# A minibinder against a bacterial Sel1 repeat family protein

Target sequence: MKTDSMRRLQRDAELGDAVAQFNLGIVYGNRSGEIGYDVEDRRTDAIRWLLRSANQGLPRAQTRLAEIYVDGPGASKDAVKAAAWFLLAAAGEAGARGQTARSGYKRAAAHLTATQIAQAHRRASRWKPKIEEAEKTRAEAPELATVSP

Starting binder, 93 residues: DDDDDDDFDDDDDDDDDDDEDAVRIARSLLSGLSGPSLREAAEVALSRLRSVADRQEALARLPRDPSSRRAILKAYARIHRIRVLIIAIILSL

Predicted starting complex, target first:
Amino acid sequence: MKTDSMRRLQRDAELGDAVAQFNLGIVYGNRSGEIGYDVEDRRTDAIRWLLRSANQGLPRAQTRLAEIYVDGPGASKDAVKAAAWFLLAAAGEAGARGQTARSGYKRAAAHLTATQIAQAHRRASRWKPKIEEAEKTRAEAPELATVSP
Amino acid sequence: DDDDDDDFDDDDDDDDDDDEDAVRIARSLLSGLSGPSLREAAEVALSRLRSVADRQEALARLPRDPSSRRAILKAYARIHRIRVLIIAIILSL
């Protein structure tokens, strides 16, 4: 079953809409039960979309991406990435979401060395937004997108 | 660590003069404070920088002109960098 809402979400995300990219990353992160689509595929697809959204500066995407890195299997270097993304999210958002990001930073940093903490801070401080040219105006996602996808 | 190439841009080593400015600004905002007063002042400074750096009109309506877009994004990134430094101070307390 191909839902119109899912197809629209995919299209908006491809055109650079940061909220659509975030929502699509959430959708991929929650997929289950598909043949040939295991936990690692789900994680990879979620990261792909969340990274685009996070690089556009959406704090919710930065927090979610950091959660995937800190909770993911494997290397401690994912905790450095997580700490950096949590810092960026905490810098950009106040209130409950800001506190969530702060708590995530502390969790990610709990077992990092001083050098790794400095690396996370440097990554966060060097970060620059990569605003995707929202092709919404140019693409004018009108009926032109009726070509079979 | 080849899989993290896209997370953070590594090509900006030469353009980090703004880091020194950001550090100087953060120190100025927090100068002369200690202990609980430092945490409280950092929270106030962060709140003010969010109000200033929350340039909705700038990010939501970036001009087509590449030069103007670049200038706006640089200004945003500079203020955001100061916010990152301040939040890092808060979280170290």

The site spans target helices bearing W85, A91, R102 and S125, and a loop that runs from W127 past I131. The binder lays its helix 3 across this surface, with helix 2 alongside and an aspartate-rich N-terminal loop near target W85. All structures and outcomes here are computed predictions, not measurements. Each round makes one or more swaps in the parent, the best binder so far.

## Helix 3 and the acidic loop

Round 1 combines Y76M and L91K in helix 3, where Y76 rests on target P129 and L91 on target R102 and Y105. The predicted effect is strongly negative, and the variant cannot be placed reliably. Lysine near target R102 could be repelled, but the lost tyrosine ring may also matter.

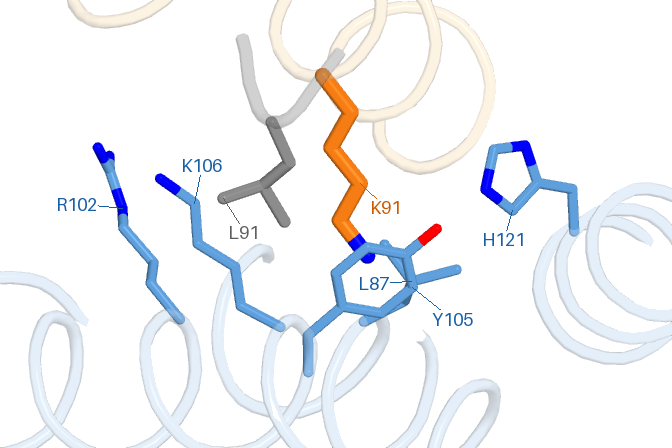
L91K, overlaid on the parent's pose near target R102 and Y105, with the old side chain gray, the new one orange and target residues blue. Throughout, dashed lines are the polar contacts of just the one model drawn; the description keeps to bonds found in a majority of the models.

Round 2 pairs F8Y with V84L. Loop residue F8 lies against target A84, W85, R123 and W127, and V84 in helix 3 meets target A124 and S125. The pair is predicted to be tolerated, without gain, so the parent stays. In a shifted pose, Y8 keeps only target W127, while L84 adds target L87, L88 and A91. These changes may offset each other.

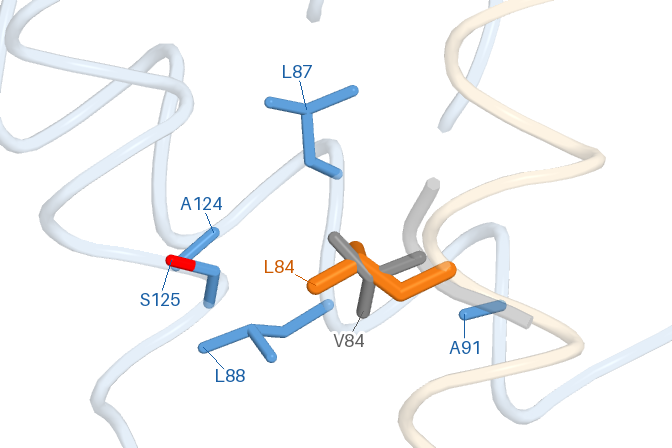
V84L among target L87, L88, A91, A124 and S125.

In round 3, F8A trims the same ring, and R69I replaces a helix 3 arginine that forms a salt bridge with target E133. Predicted binding is far weaker, with no dependable placement. Lost nonpolar bulk, the lost charge pair or both could be responsible.

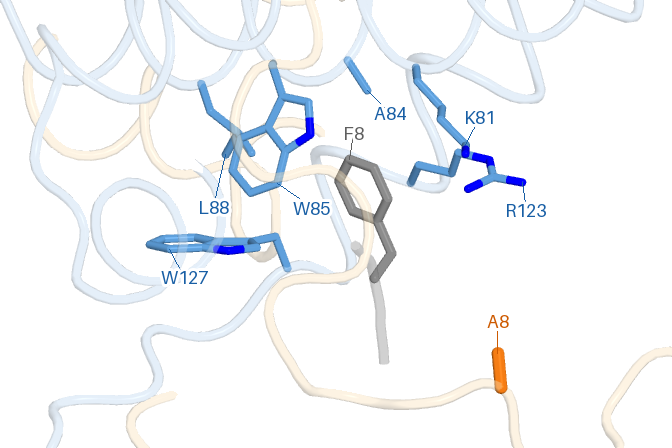
F8A, overlaid on the parent's pose near target A84, W85, R123 and W127.

Round 4 introduces D7G and H80P. D7 touches target L51 and hydrogen-bonds to target Y69 and W85, while H80 lies against target L88, A91 and W127. The modelled interaction gets much weaker. The binder shifts, G7 only grazes the target and P80 makes no lasting contact. Glycine cannot supply the side-chain hydrogen bonds, and proline probably distorts helix 3.

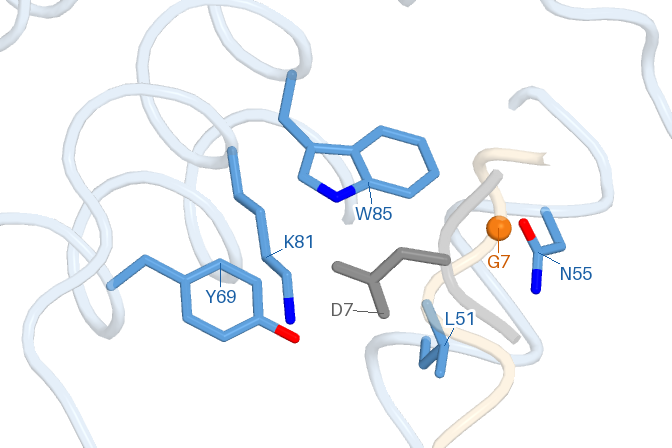
D7G beside target L51, Y69 and W85.

## The surface around target A91 and R102

Round 5 tests I90Q at a helix 3 residue that just brushes target R102. The swap is predicted to be severely damaging. Q90 hydrogen-bonds to that arginine, but the pose moves, binder E43 loses its salt bridge to it, and binder R50 loses bonds to the target backbone. The new bond seems to come at the expense of more valuable ones.

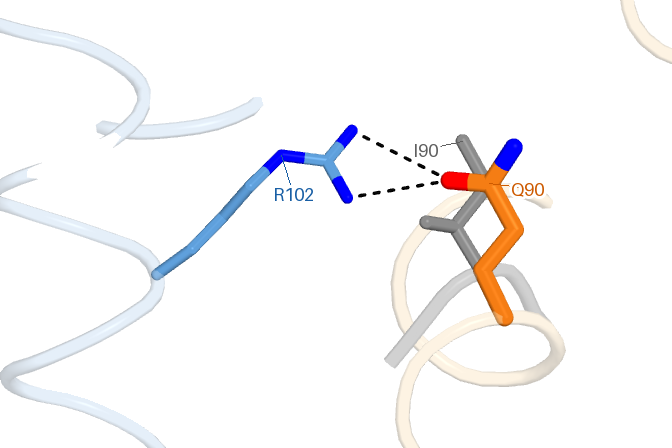
I90Q next to target R102.

Round 6 makes R83K in helix 3, where the arginine leans on target A91 and hydrogen-bonds to its backbone. Predicted binding is stronger, and this variant becomes the parent. K83 still touches target A91 in a shifted pose, but without the hydrogen bond. The contacts do not explain the gain.

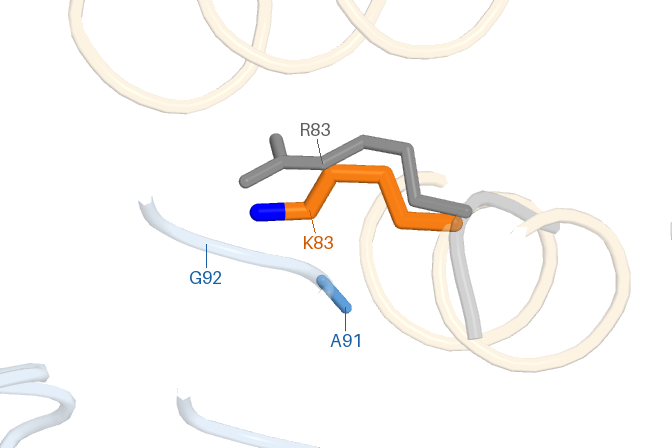
R83K beside target A91 and G92.

Round 7 joins L46G and R69M. L46 in helix 2 touches target A91, and R69 pairs with target E133. The variant is far inferior by the score, and its position on the target is uncertain. Glycine may loosen helix 2 as well as removing a contact, while methionine cannot form the salt bridge.

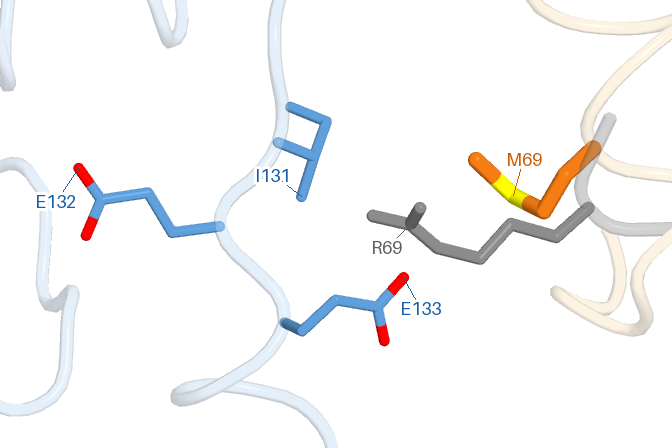
R69M near target I131, E132 and E133.

In round 8, D4E alters a loop residue with no persistent target contact, and L91R replaces the leucine against target R102 and Y105. The predicted effect is sharply negative, with no trustworthy binding geometry. Positive charge near target R102 is the likelier cause, although L91R is not tested alone.

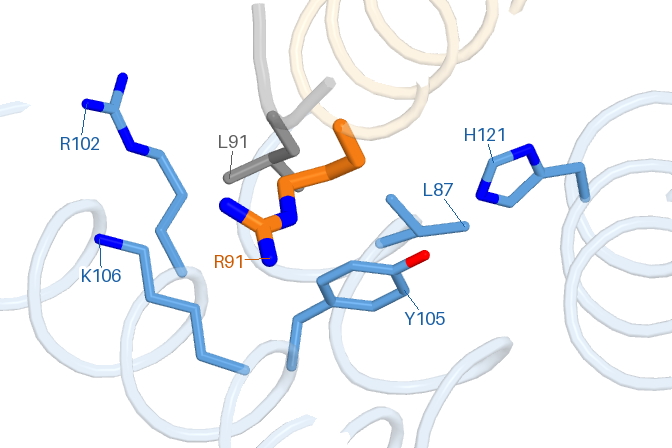
L91R near target R102, Y105 and K106.

Round 9 makes the single swap E43S in helix 2, at the glutamate paired with target R102. Predicted binding is much weaker, and no reliable arrangement emerges. Serine is short and uncharged, so the result suggests that this salt bridge helps hold the binder in place.

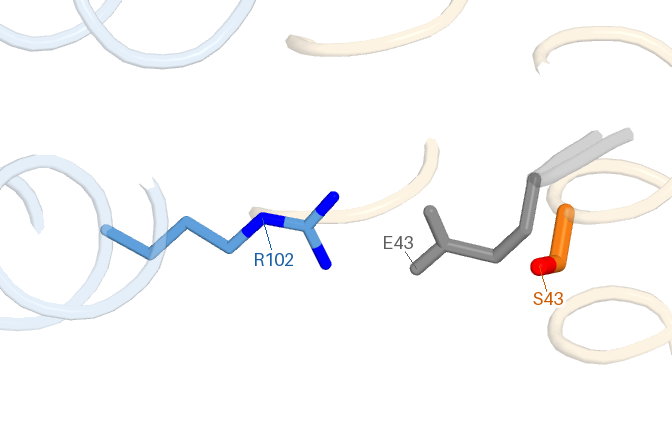
E43S, overlaid on the parent's pose near target R102.

## The W127 region and the backbone near target A91

Round 10 combines H80F and R81N. H80 touches target L88 and W127. R81 rests on target S125 and bonds to its backbone, close to the like charge of target K128. The modelled interaction gets weaker. F80 adds target A91, and N81 keeps the hydrogen bond but loses the packing. The bulkier ring or the shorter neighbour may fit less well.

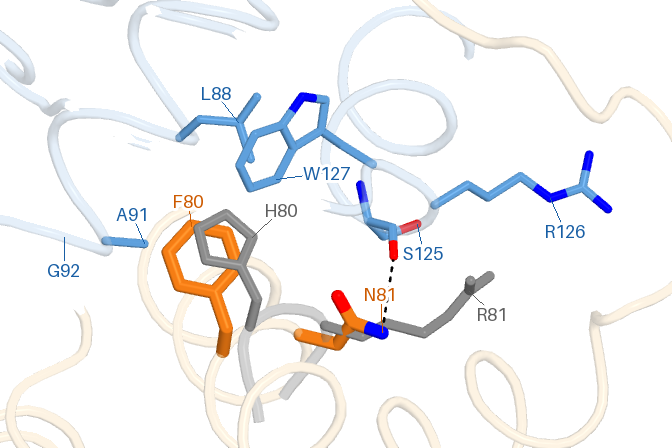
H80F and R81N near target L88, A91, S125 and W127.

Round 11 tries F8M at the ring that meets target A84, W85, R123 and W127. Predicted binding is essentially unchanged, and the parent is kept. M8 retains these neighbours and adds target L88, although binder D6 and R81 lose polar contacts. A flexible nonpolar chain apparently serves about as well as the ring.

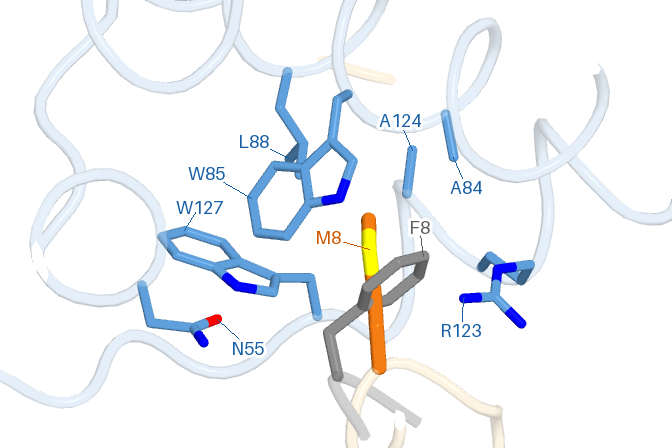
F8M among target A84, W85, L88, R123 and W127.

Round 12 makes R50I in helix 2. The arginine hydrogen-bonds to the backbone of target A90, A91 and E93 and lies along target G92 to A94, despite the nearby charge of target R102. The swap is predicted to be highly damaging. I50 still touches this stretch, but the hydrogen bonds disappear and the binder shifts, losing contacts with target P129 and E133. Those bonds probably set its orientation.

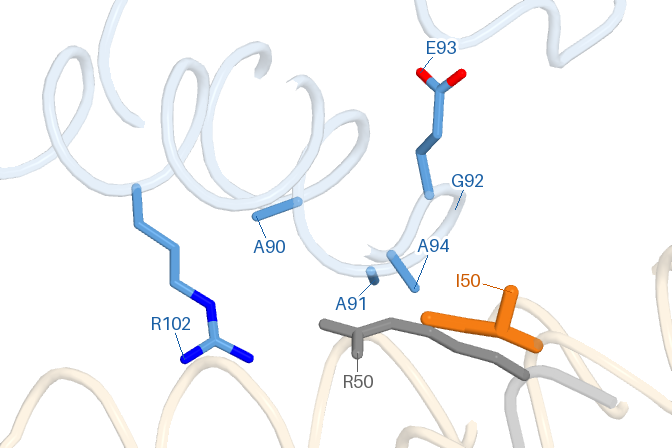
R50I against target A90 to A94, with R102 nearby.

Round 13 pairs R81E with L91R, changing the residue on target S125 and the one on target R102 and Y105. The variant is greatly inferior by the score and has no well-defined placement. Glutamate might complement target K128, but cannot donate arginine's hydrogen bond. The arginine at position 91, shared with round 8, is also suspect.

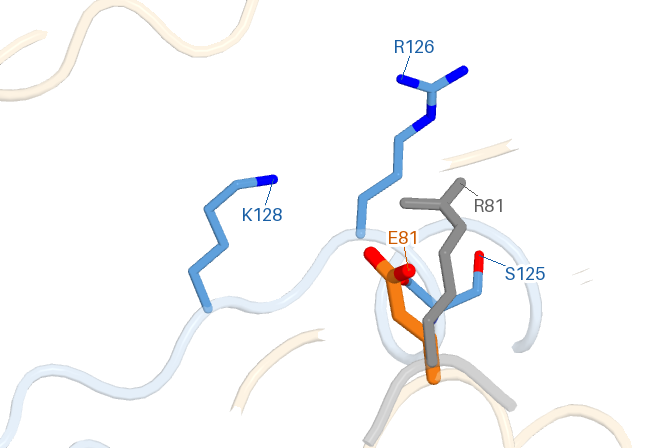
R81E, overlaid on the parent's pose near target S125, R126 and K128.

Round 14 combines R50L, at the arginine bonded to the target backbone, with L91F, at the leucine on target R102 and Y105. Predicted binding is weaker. L50 touches target G92 to A94 without hydrogen bonds, while F91 also reaches target L87 and K106. The decline is smaller than with R50I, perhaps because leucine suits a helix better or because the ring compensates.

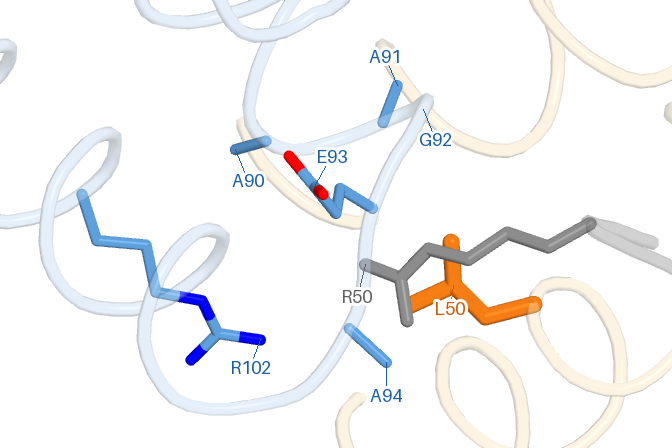
R50L against target A90 to A94, with R102 nearby.

## The middle of helix 3 and the target's I131 loop

Round 15 introduces H80T and I87M. H80 meets target L88 and W127, and I87 meets target A90, A91 and R102. The pair is predicted to be advantageous, and both swaps enter the parent. T80 keeps only target W127, while M87 extends to target L87. Binder V84 gains target L87 and L88, and Y76 gains target W127. A smaller residue beside a longer, flexible one may let the helix seat more closely, though neither swap can be credited alone.

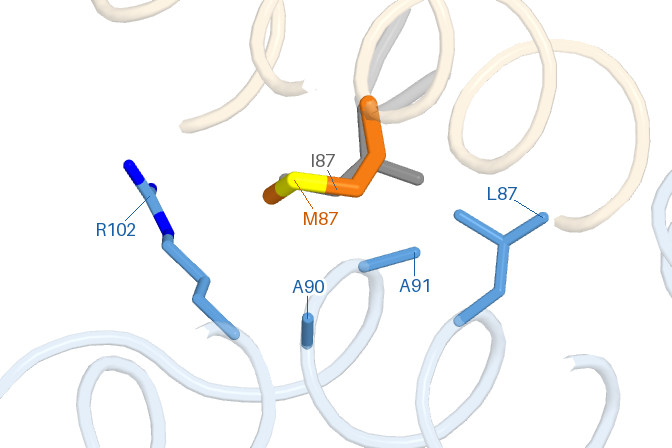
I87M among target L87, A90, A91 and R102.

In round 16, K83A shortens the lysine resting on target A91. The predicted effect is neutral, and the parent stays. A83 scarcely reaches that residue, which suggests that the lysine's contact contributes little.

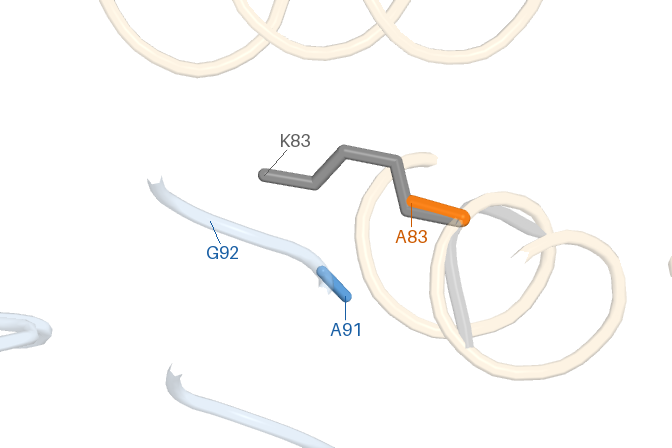
K83A beside target A91 and G92.

Round 17 applies K83R, returning the starting residue to the position by target A91. The modelled interaction gets weaker. R83 makes only glancing contact, and binder R50 loses its packing against target G92 and E93. Together with rounds 6 and 16, this suggests that arginine's bulky end group hinders the local fit.

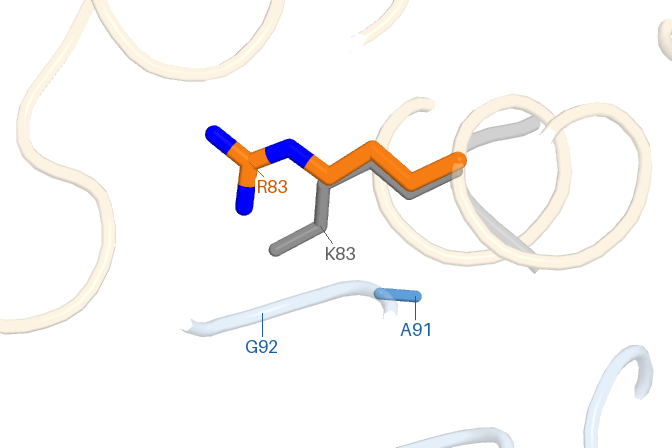
K83R beside target A91 and G92.

Round 18 pairs A60H with Y76I. A60 in helix 2 touches target I131, and Y76 spans target W127, P129 and I131. The variant is inferior by the score. H60 has no stable contact, I76 keeps only target P129, and binder R69 loses its salt bridge to target E133. Either swap could loosen the hold on this loop.

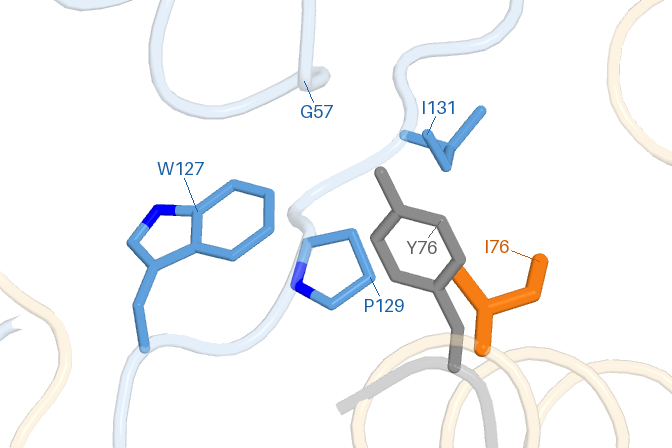
Y76I near target W127, P129 and I131.

## The resulting interface

The best design is the round 15 variant, carrying H80T, R83K and I87M. Its interface is modelled with confidence, and its predicted binding is far stronger than that of the starting binder.

Final sequence: DDDDDDDFDDDDDDDDDDDEDAVRIARSLLSGLSGPSLREAAEVALSRLRSVADRQEALARLPRDPSSRRAILKAYARITRIKVLIMAIILSL

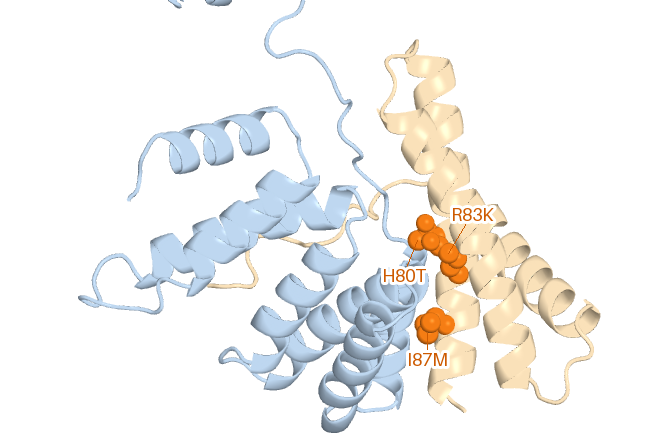
The final complex, with the target pale blue, the binder pale orange and side chains that differ from the start as orange spheres.

The predictions favor a largely nonpolar helix 3 face held by specific polar contacts. The clearest needs are an acidic residue at binder position 43, facing target R102, and arginine at 50, bonding to the backbone around target A91. Binder V84, M87 and L91 cover the surface near target L87, L88, A91 and Y105, with the small T80 beside target W127. Position 8 accepts phenylalanine or methionine, and position 83 lysine or alanine.

Evidence from paired swaps also favors keeping binder D7 for its bonds to target Y69 and W85, R69 for target E133, Y76 for the loop at target P129, and R81 for target S125. The predictions argue against arginine at 83, glutamine at 90 and aliphatic replacements at 50. Less directly, they disfavor positive charge at 91, and glycine or proline within the contacting helices.